# Tuning a helical minibinder against ribonuclease VapC3

The starting design is a 64-residue minibinder that lays its first and third helices against ribonuclease VapC3, from the TACK group of archaea.

Target sequence: MAAEKIVIDASIIAKCFLEEKYSDKASKLMDAHTSGRFRLVAPSLIVYEVLNALKRSNIYTKEELTLVSQSINKYDFELWDLEEGLKEEVIKIAVGYGLSVYDASYIALARVLNTTFFTADEELVRRTKDLKLTKHVREV

Starting binder: NKKSRFFKFLLKYYGFDDNSKTKPLYEKAKKLLEAYEKSDDGDDEKREIIIKELIEILKKLMKQ

Here is the predicted structure of the unmutated complex.
Amino acid sequence: MAAEKIVIDASIIAKCFLEEKYSDKASKLMDAHTSGRFRLVAPSLIVYEVLNALKRSNIYTKEELTLVSQSINKYDFELWDLEEGLKEEVIKIAVGYGLSVYDASYIALARVLNTTFFTADEELVRRTKDLKLTKHVREV
Amino acid sequence: NKKSRFFKFLLKYYGFDDNSKTKPLYEKAKKLLEAYEKSDDGDDEKREIIIKELIEILKKLMKQ
Repeated sequence: MAAEKIVIDASIIAKCFLEEKYSDKASKLMDAHTSGRFRLVAPSLIVYEVLNALKRSNIYTKEELTLVSQSINKYDFELWDLEEGLKEEVIKIAVGYGLSVYDASYIALARVLNTTFFTADEELVRRTKDLKLTKHVREV
Repeated sequence: NKKSRFFKFLLKYYGFDDNSKTKPLYEKAKKLLEAYEKSDDGDDEKREIIIKELIEILKKLMKQ
């Protein structure tokens, strides 16, 4: 039986680096992925977003950011490119909800996979709540 | 402990990996992280040494 898939965004991974509210819940999602209980899924743009967020924090050295990049590969998240099977849905969500294509990609992926998108972005949860797919990381 | 969660994230995979080649390095890194977490925030020299050692171990782990 295949592990249940769950969509996450860069805010979940960023929470793993910070001593903030809900960091422990973000870590639980990572634990579930590494143990094989869930399979975490995201658009491939998540890698760019994580590296950009960490770089903009001005906390990490070039060496440390390189290690993050390599570590993300080791986690072996299921990454989706913006090609067949996702493109039309991304456009529909972005236009229909007034979202950036970047934000819409996560929600579209969750819709295509018929699963939940967890995020730490409360605004994104609020804007898309009628789809009943987006949940805040507090619900983990 | 600004970088405690950073190192936890980087090491997490190896804590679930039952690999004899990486396990000694992971155990060493885990002890260093514990020492980092217990260190005084004002002891910058000790913390910097631990960070450098953790970085070197992580570089070795990522090559496996």

On binder helix 1, Phe6, Phe9 and Leu10 cover a largely hydrophobic target surface that includes Phe17, Val68 and Tyr75. Around them, the binder's Lys3, Arg5 and Lys12 form salt bridges, while helix 3 lies over target Leu67.

All structures and binding outcomes here are computed, not measured. Each mutant is made from the working design, the best binder so far, and compared with it. Its substitutions carry forward only if it ranks better.

## The hydrophobic patch and its borders

What happens with Leu58 to Lys, at a helix 3 position resting on target Leu67?

Prediction: The mutant ranks far worse and cannot be placed reliably on the target. A charge is probably costly against this nonpolar surface.

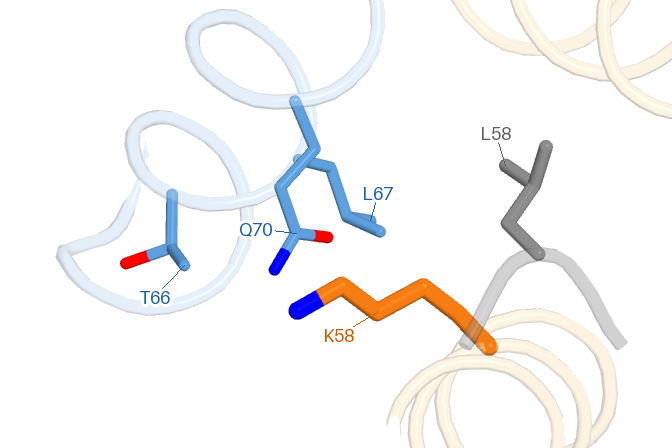
Leu58 to Lys beside target Thr66, Leu67 and Gln70, with the old side chain gray, the new one orange and target residues blue. Throughout, dashed lines are the polar contacts of just the one model drawn; a bond that most other predictions lack is treated as absent in the text.

Binder Phe6 touches target Phe17, Tyr60, Glu64 and Val68; Phe9 touches target Ile13, Cys16, Phe17, Met30 and Tyr75; Ile55 touches target Glu64 and Leu67. What about Phe6 to Asn, Phe9 to Gln and Ile55 to Val?

Prediction: Computed binding goes down sharply. Asn6 hydrogen-bonds to target Cys16 and Glu19, Gln9 to target Ser27 and Tyr75, and Val55 shifts to target Glu63. The new bonds apparently cannot replace aromatic packing, though no single substitution can be blamed.

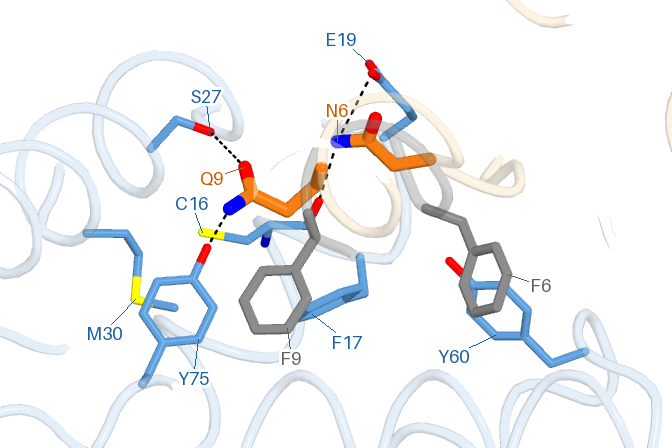
Phe9 to Gln and Phe6 to Asn among target Phe17, Tyr60 and Tyr75.

What does Phe16 to Thr do to a binder loop lying against target Thr34 and Ser35?

Prediction: Predicted binding is essentially unchanged. Thr16 only grazes target Thr34, suggesting that this outlying ring contributes little.

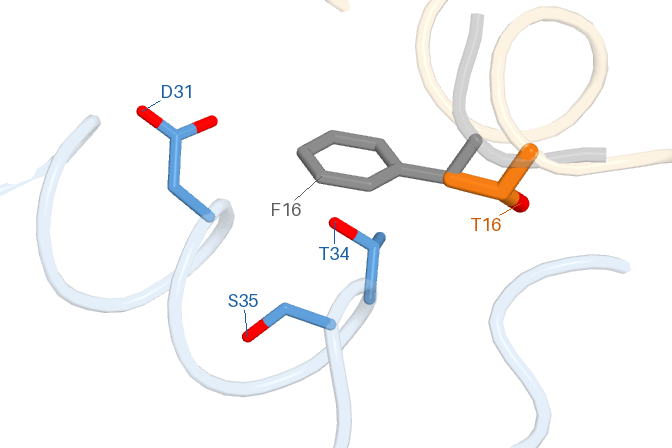
Phe16 to Thr near target Asp31, Thr34 and Ser35.

Binder Leu10 meets target Leu67 and Val68, and Met62 meets target Gln70 and Ser71. How do Leu10 to Val and Met62 to Phe fare alongside Phe6 to Glu?

Prediction: This is a poorer predicted binder. Val10 touches target Ser71, and Phe62 adds target Leu67 and Lys74. Glu6 keeps the old ring's neighbors but puts a negative charge beside target Glu64, one plausible cause among the three changes.

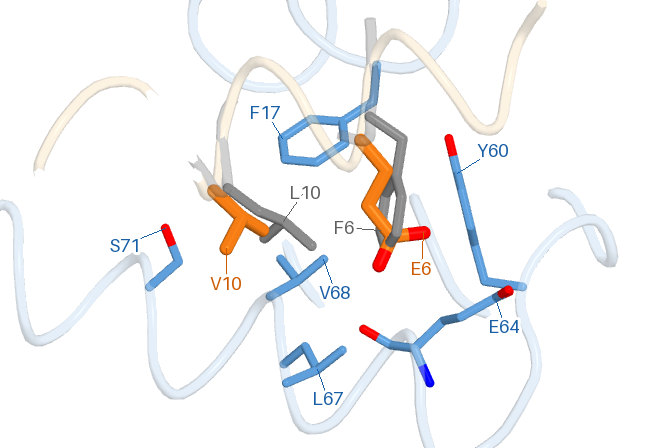
Phe6 to Glu and Leu10 to Val near target Phe17, Glu64, Val68 and Ser71.

Binder Lys3 forms a salt bridge with target Glu64. What if Lys3 to Glu joins Phe9 to Ile and Ile55 to Met?

Prediction: The combination ranks worse. Glu3 finds no lasting partner, Ile9 misses target Ile13 and Met30, and Met55 lies against target Glu63 and Leu67. Both the lost bridge and the shallower packing could contribute.

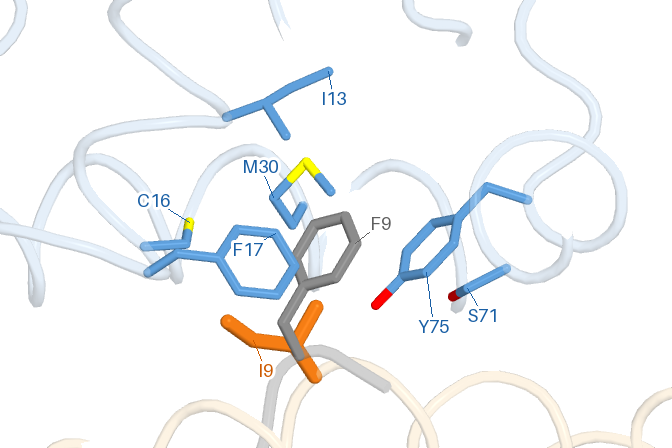
Phe9 to Ile among target Ile13, Phe17, Met30 and Tyr75.

What about Phe9 to Leu alone, in the target pocket lined by Ile13, Cys16, Phe17, Met30 and Tyr75?

Prediction: Predicted binding is greatly reduced. Leu9 keeps target Cys16 and Phe17 and a backbone hydrogen bond to Tyr75, but loses the remaining packing. Hydrophobicity seems insufficient without the ring's reach and flat shape.

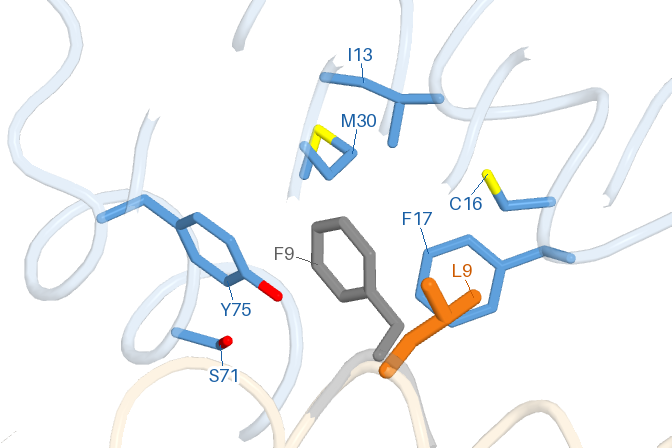
Phe9 to Leu with target Ile13, Cys16, Phe17, Met30 and Tyr75.

How does Ile55 to His fare, where isoleucine leans on target Glu64 and Leu67?

Prediction: It ranks about the same. His55 gives up target Leu67 and hydrogen-bonds to target Glu64, perhaps an even trade.

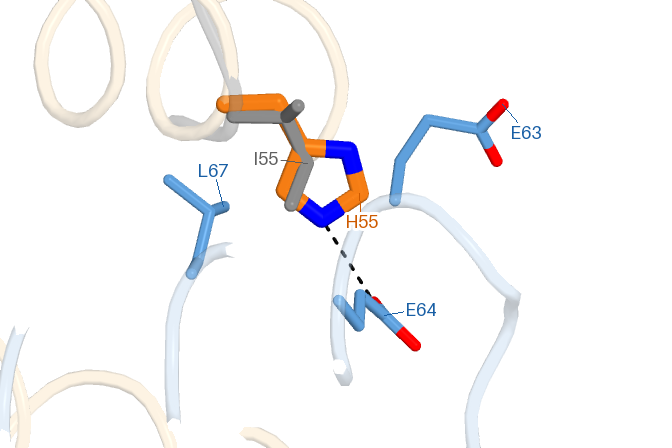
Ile55 to His beside target Glu63, Glu64 and Leu67.

What follows from Phe9 to Asn, replacing the ring between target Phe17 and Tyr75 with an amide?

Prediction: Computed binding goes down. Asn9 adds a hydrogen bond to target Tyr75 but does not reach Ile13 or Met30, probably leaving the pocket underfilled. The contacts do not explain why leucine costs more.

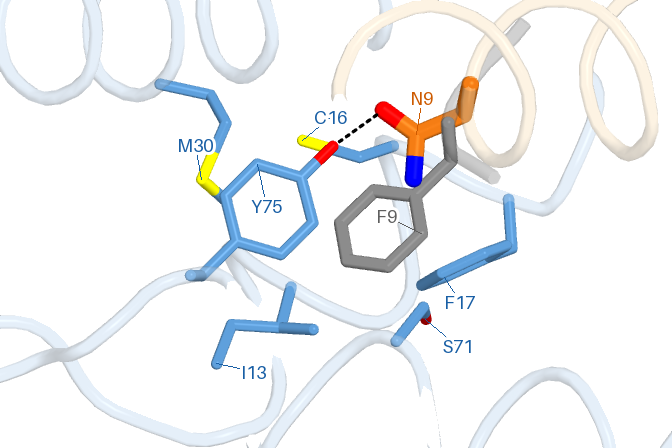
Phe9 to Asn among target Ile13, Phe17, Met30 and Tyr75.

## Helix 1 and the rim around target Tyr75

Binder Lys12 lies along target Met30, Thr34 and Tyr75 and pairs with target Asp31. What does Lys12 to Ala do?

Prediction: Predicted binding holds about level. Ala12 just brushes target Tyr75, while binder Arg5 trades its bridges to target Glu19 and Asp24 for one to Glu20. These particular charge pairs appear dispensable.

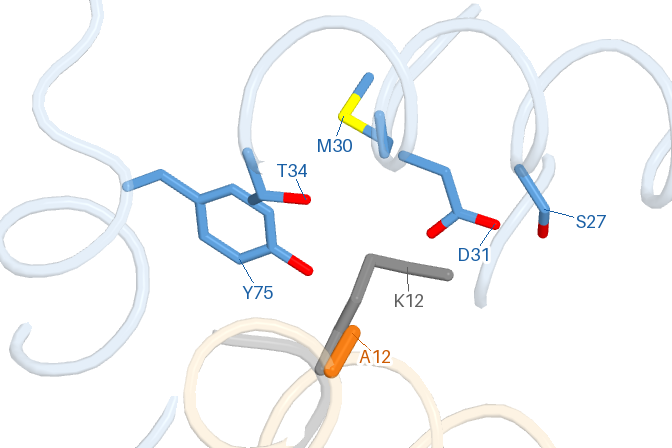
Lys12 to Ala near target Met30, Asp31, Thr34 and Tyr75.

What if that lysine changes by Lys12 to Pro, together with Leu10 to Phe and Ile55 to Ala, both at positions touching target Leu67?

Prediction: The mutant is a far poorer predicted binder, and no dependable binding geometry emerges. Proline might distort helix 1, or phenylalanine might crowd the interface, but their effects are not separated.

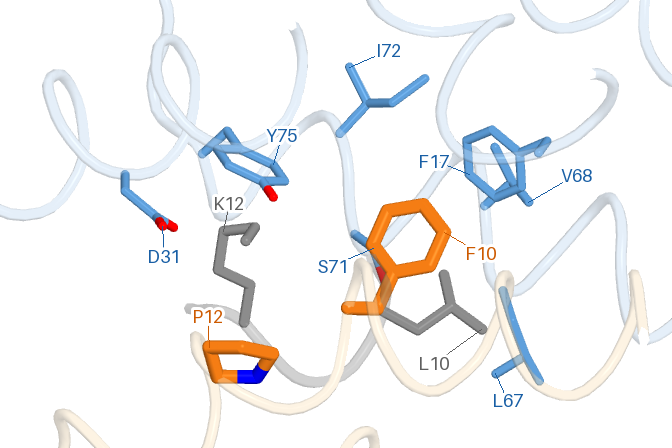
Leu10 to Phe and Lys12 to Pro near target Asp31, Leu67, Val68 and Tyr75.

Binder Tyr13 rests against target Lys74. What comes of Tyr13 to Pro?

Prediction: Predicted binding is improved, and Pro13 enters the working design. It touches target Tyr75 as well as Lys74, while binder Arg5 gains a hydrogen bond to the backbone of target Phe17. Removing the bulky tyrosine may let the helix settle differently.

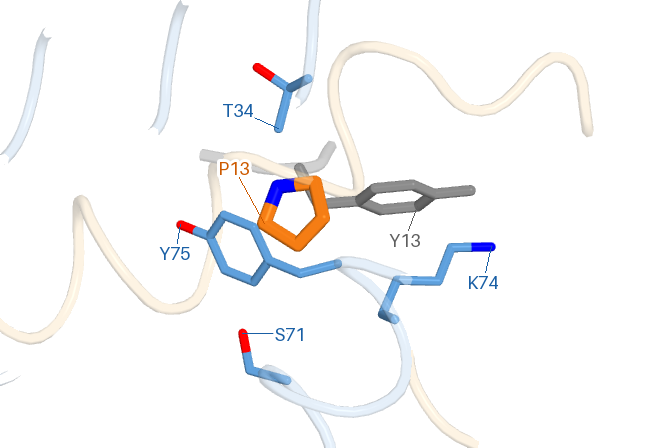
Tyr13 to Pro beside target Ser71, Lys74 and Tyr75.

Binder Phe9 now also reaches target Ile72, and Leu10 reaches target Ser71. How do Phe6 to Val, Phe9 to Tyr and Leu10 to Met compare?

Prediction: Together they rank far worse. Met10 keeps leucine's contacts, but Val6 loses target Glu64 and Val68, and Tyr9 leaves target Ile13, Met30 and Ile72 while hydrogen-bonding to Ser27. Lost packing at either phenylalanine site could be responsible.

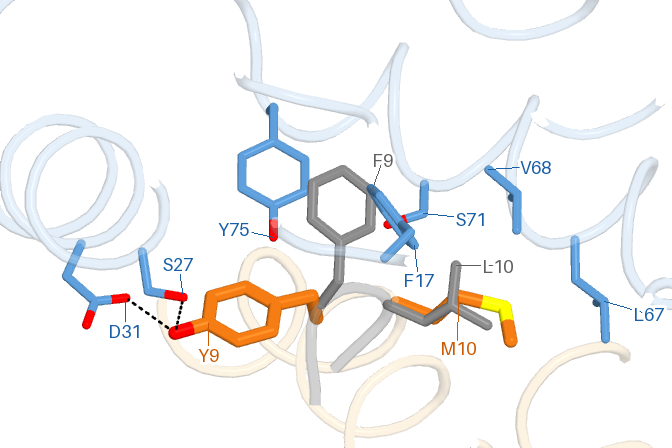
Phe9 to Tyr and Leu10 to Met among target Phe17, Ser27, Val68 and Tyr75.

What about Asn1 to Ser, at a binder tip with no persistent target contact?

Prediction: The ranking hardly moves. Ser1 also stays free of the target, which probably explains why.

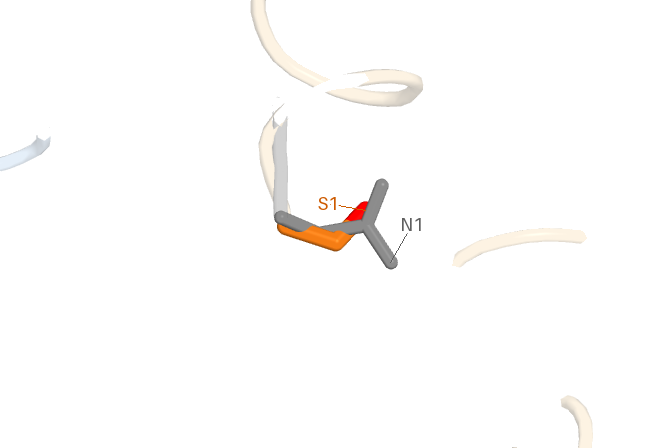
Asn1 to Ser, with no target residue near enough to draw.

Binder Lys2 touches target Leu18 and Ile59, Lys12 pairs with target Asp31, and Pro13 meets target Lys74 and Tyr75. What happens with Lys2 to Val, Lys12 to Ile and Pro13 to Thr?

Prediction: Predicted binding is reduced. Val2 keeps only target Leu18, Ile12 loses the salt bridge along with target Met30 and Thr34, and Thr13 retains proline's partners. Since alanine is tolerated at position 12, the contacts offer no clear culprit.

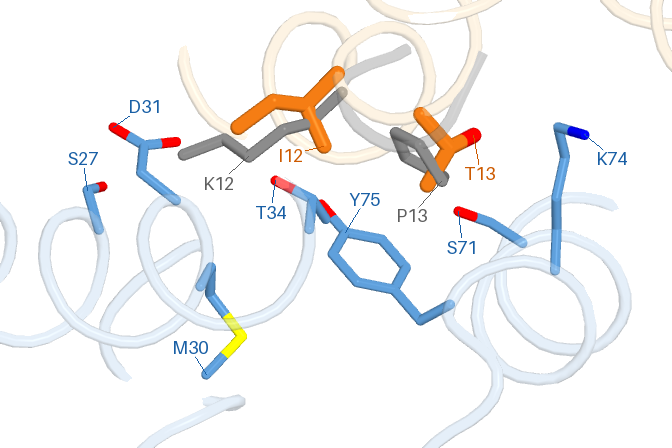
Lys12 to Ile and Pro13 to Thr near target Met30, Asp31, Lys74 and Tyr75.

## Along the target helix from Glu64 to Lys74

Binder Leu10 contacts target Leu67, Val68 and Ser71, and Leu58 shares that same Leu67. What if Leu10 to Val and Leu58 to Ala accompany Lys2 to Val?

Prediction: Computed binding goes up, and all three join the working design. Val2 meets target Tyr60, Val10 keeps target Val68 and Ser71, and Ala58 still touches target Leu67, which binder Phe6 now reaches too. Smaller side chains may allow a closer fit, but the gain belongs to the set, and both valines also appear in poorer mutants.

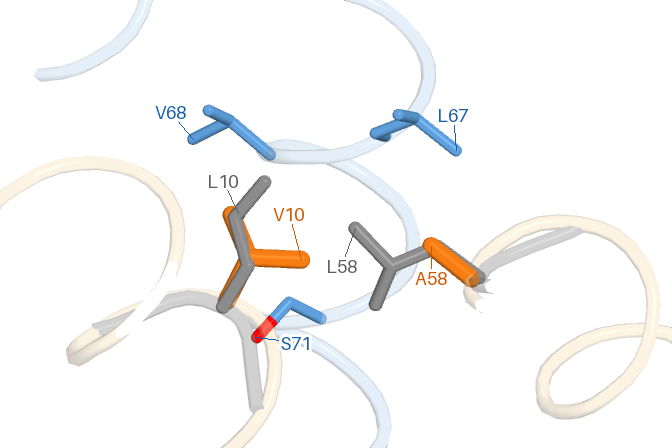
Leu10 to Val and Leu58 to Ala beside target Leu67, Val68 and Ser71.

How does Pro13 to Arg fare, where proline sits against target Lys74 and Tyr75?

Prediction: It ranks about level, so proline stays. Arg13 touches target Lys74 and hydrogen-bonds to its backbone, while binder Val10 loses its target contacts. The changes may offset each other, and proline seems not to be uniquely suitable.

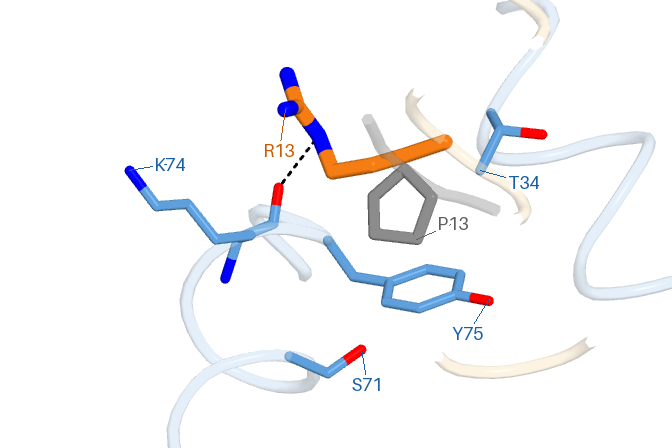
Pro13 to Arg near target Ser71, Lys74 and Tyr75.

Binder Val10 nestles against target Val68 and Ser71. What does Val10 to Arg do?

Prediction: Computed binding falls steeply, and the binder's placement becomes uncertain. A long, charged side chain probably cannot be accommodated in this snug, mostly nonpolar spot.

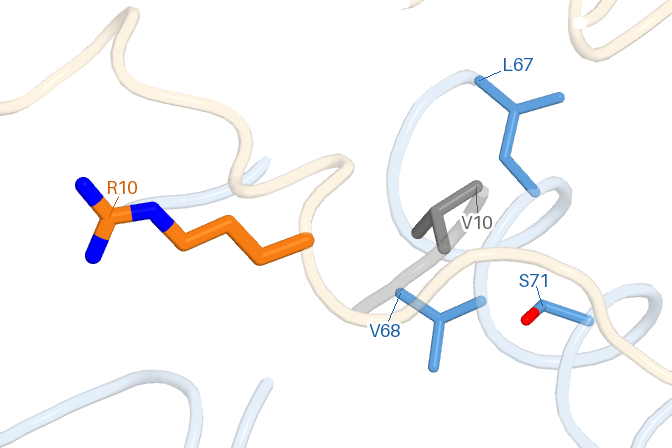
Val10 to Arg, overlaid on the working design's pose, with target Leu67, Val68 and Ser71.

Binder Tyr14 lies against target Lys74. What is the effect of Tyr14 to Phe, which removes only a hydroxyl?

Prediction: This is a better predicted binder and becomes the working design. Phe14 keeps the same contact, while a few others disappear, including binder Asp17's salt bridge to target Lys74. The contacts do not explain the gain.

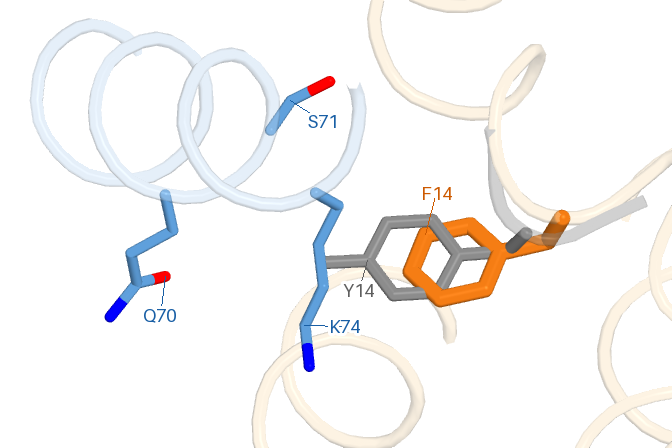
Tyr14 to Phe beside target Gln70, Ser71 and Lys74.

Binder Lys3 pairs with target Glu64, Phe6 spans the patch from target Phe17 to Leu67, and Pro13 touches target Lys74 and Tyr75. What about Lys3 to Thr, Phe6 to Gln and Pro13 to Leu?

Prediction: The mutant ranks far worse, with no trustworthy arrangement on the target. Losing the Phe6 ring is a plausible cause, though the other substitutions may contribute.

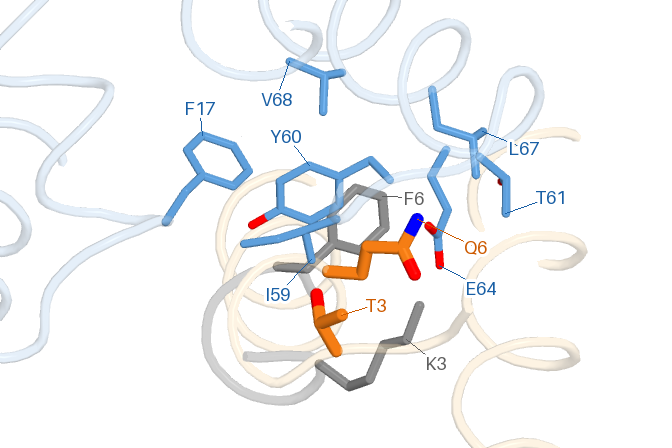
Phe6 to Gln and Lys3 to Thr near target Phe17, Tyr60, Glu64 and Val68.

## The whole interface

The best design carries Lys2 to Val, Leu10 to Val, Tyr13 to Pro, Tyr14 to Phe and Leu58 to Ala. It ranks far better than the start, and its interface is predicted with confidence.

Final binder: NVKSRFFKFVLKPFGFDDNSKTKPLYEKAKKLLEAYEKSDDGDDEKREIIIKELIEIAKKLMKQ

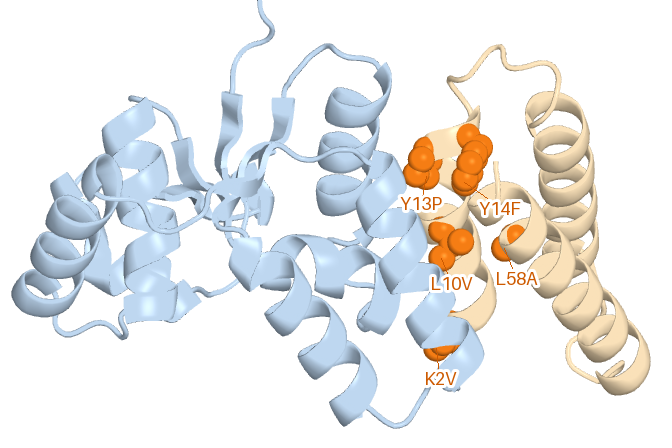
The final complex, with the target pale blue, the binder pale orange and side chains that differ from the start as orange spheres.

Against VapC3, the predictions favor two phenylalanines on one face of binder helix 1. Phe9 fills the pocket formed by target Ile13, Cys16, Phe17, Met30, Ile72 and Tyr75, and single substitutions support its importance. Binder Phe6 covers target Phe17, Tyr60, Glu64, Leu67 and Val68. Every mutant lacking it ranks worse, although each carries other changes.

Nearby, the predictions favor compact nonpolar residues at binder positions 10 and 58, with valine and alanine succeeding in combination with Val2. Beside target Lys74, they prefer proline to tyrosine at binder position 13, with arginine about as good, and phenylalanine at 14. Binder positions 1, 12, 16 and 55 each tolerate the single substitution tried.

The changes to avoid, by these predictions, are positive charges at binder positions 10 or 58 and replacing either central ring with a smaller or more polar side chain, even one that adds hydrogen bonds.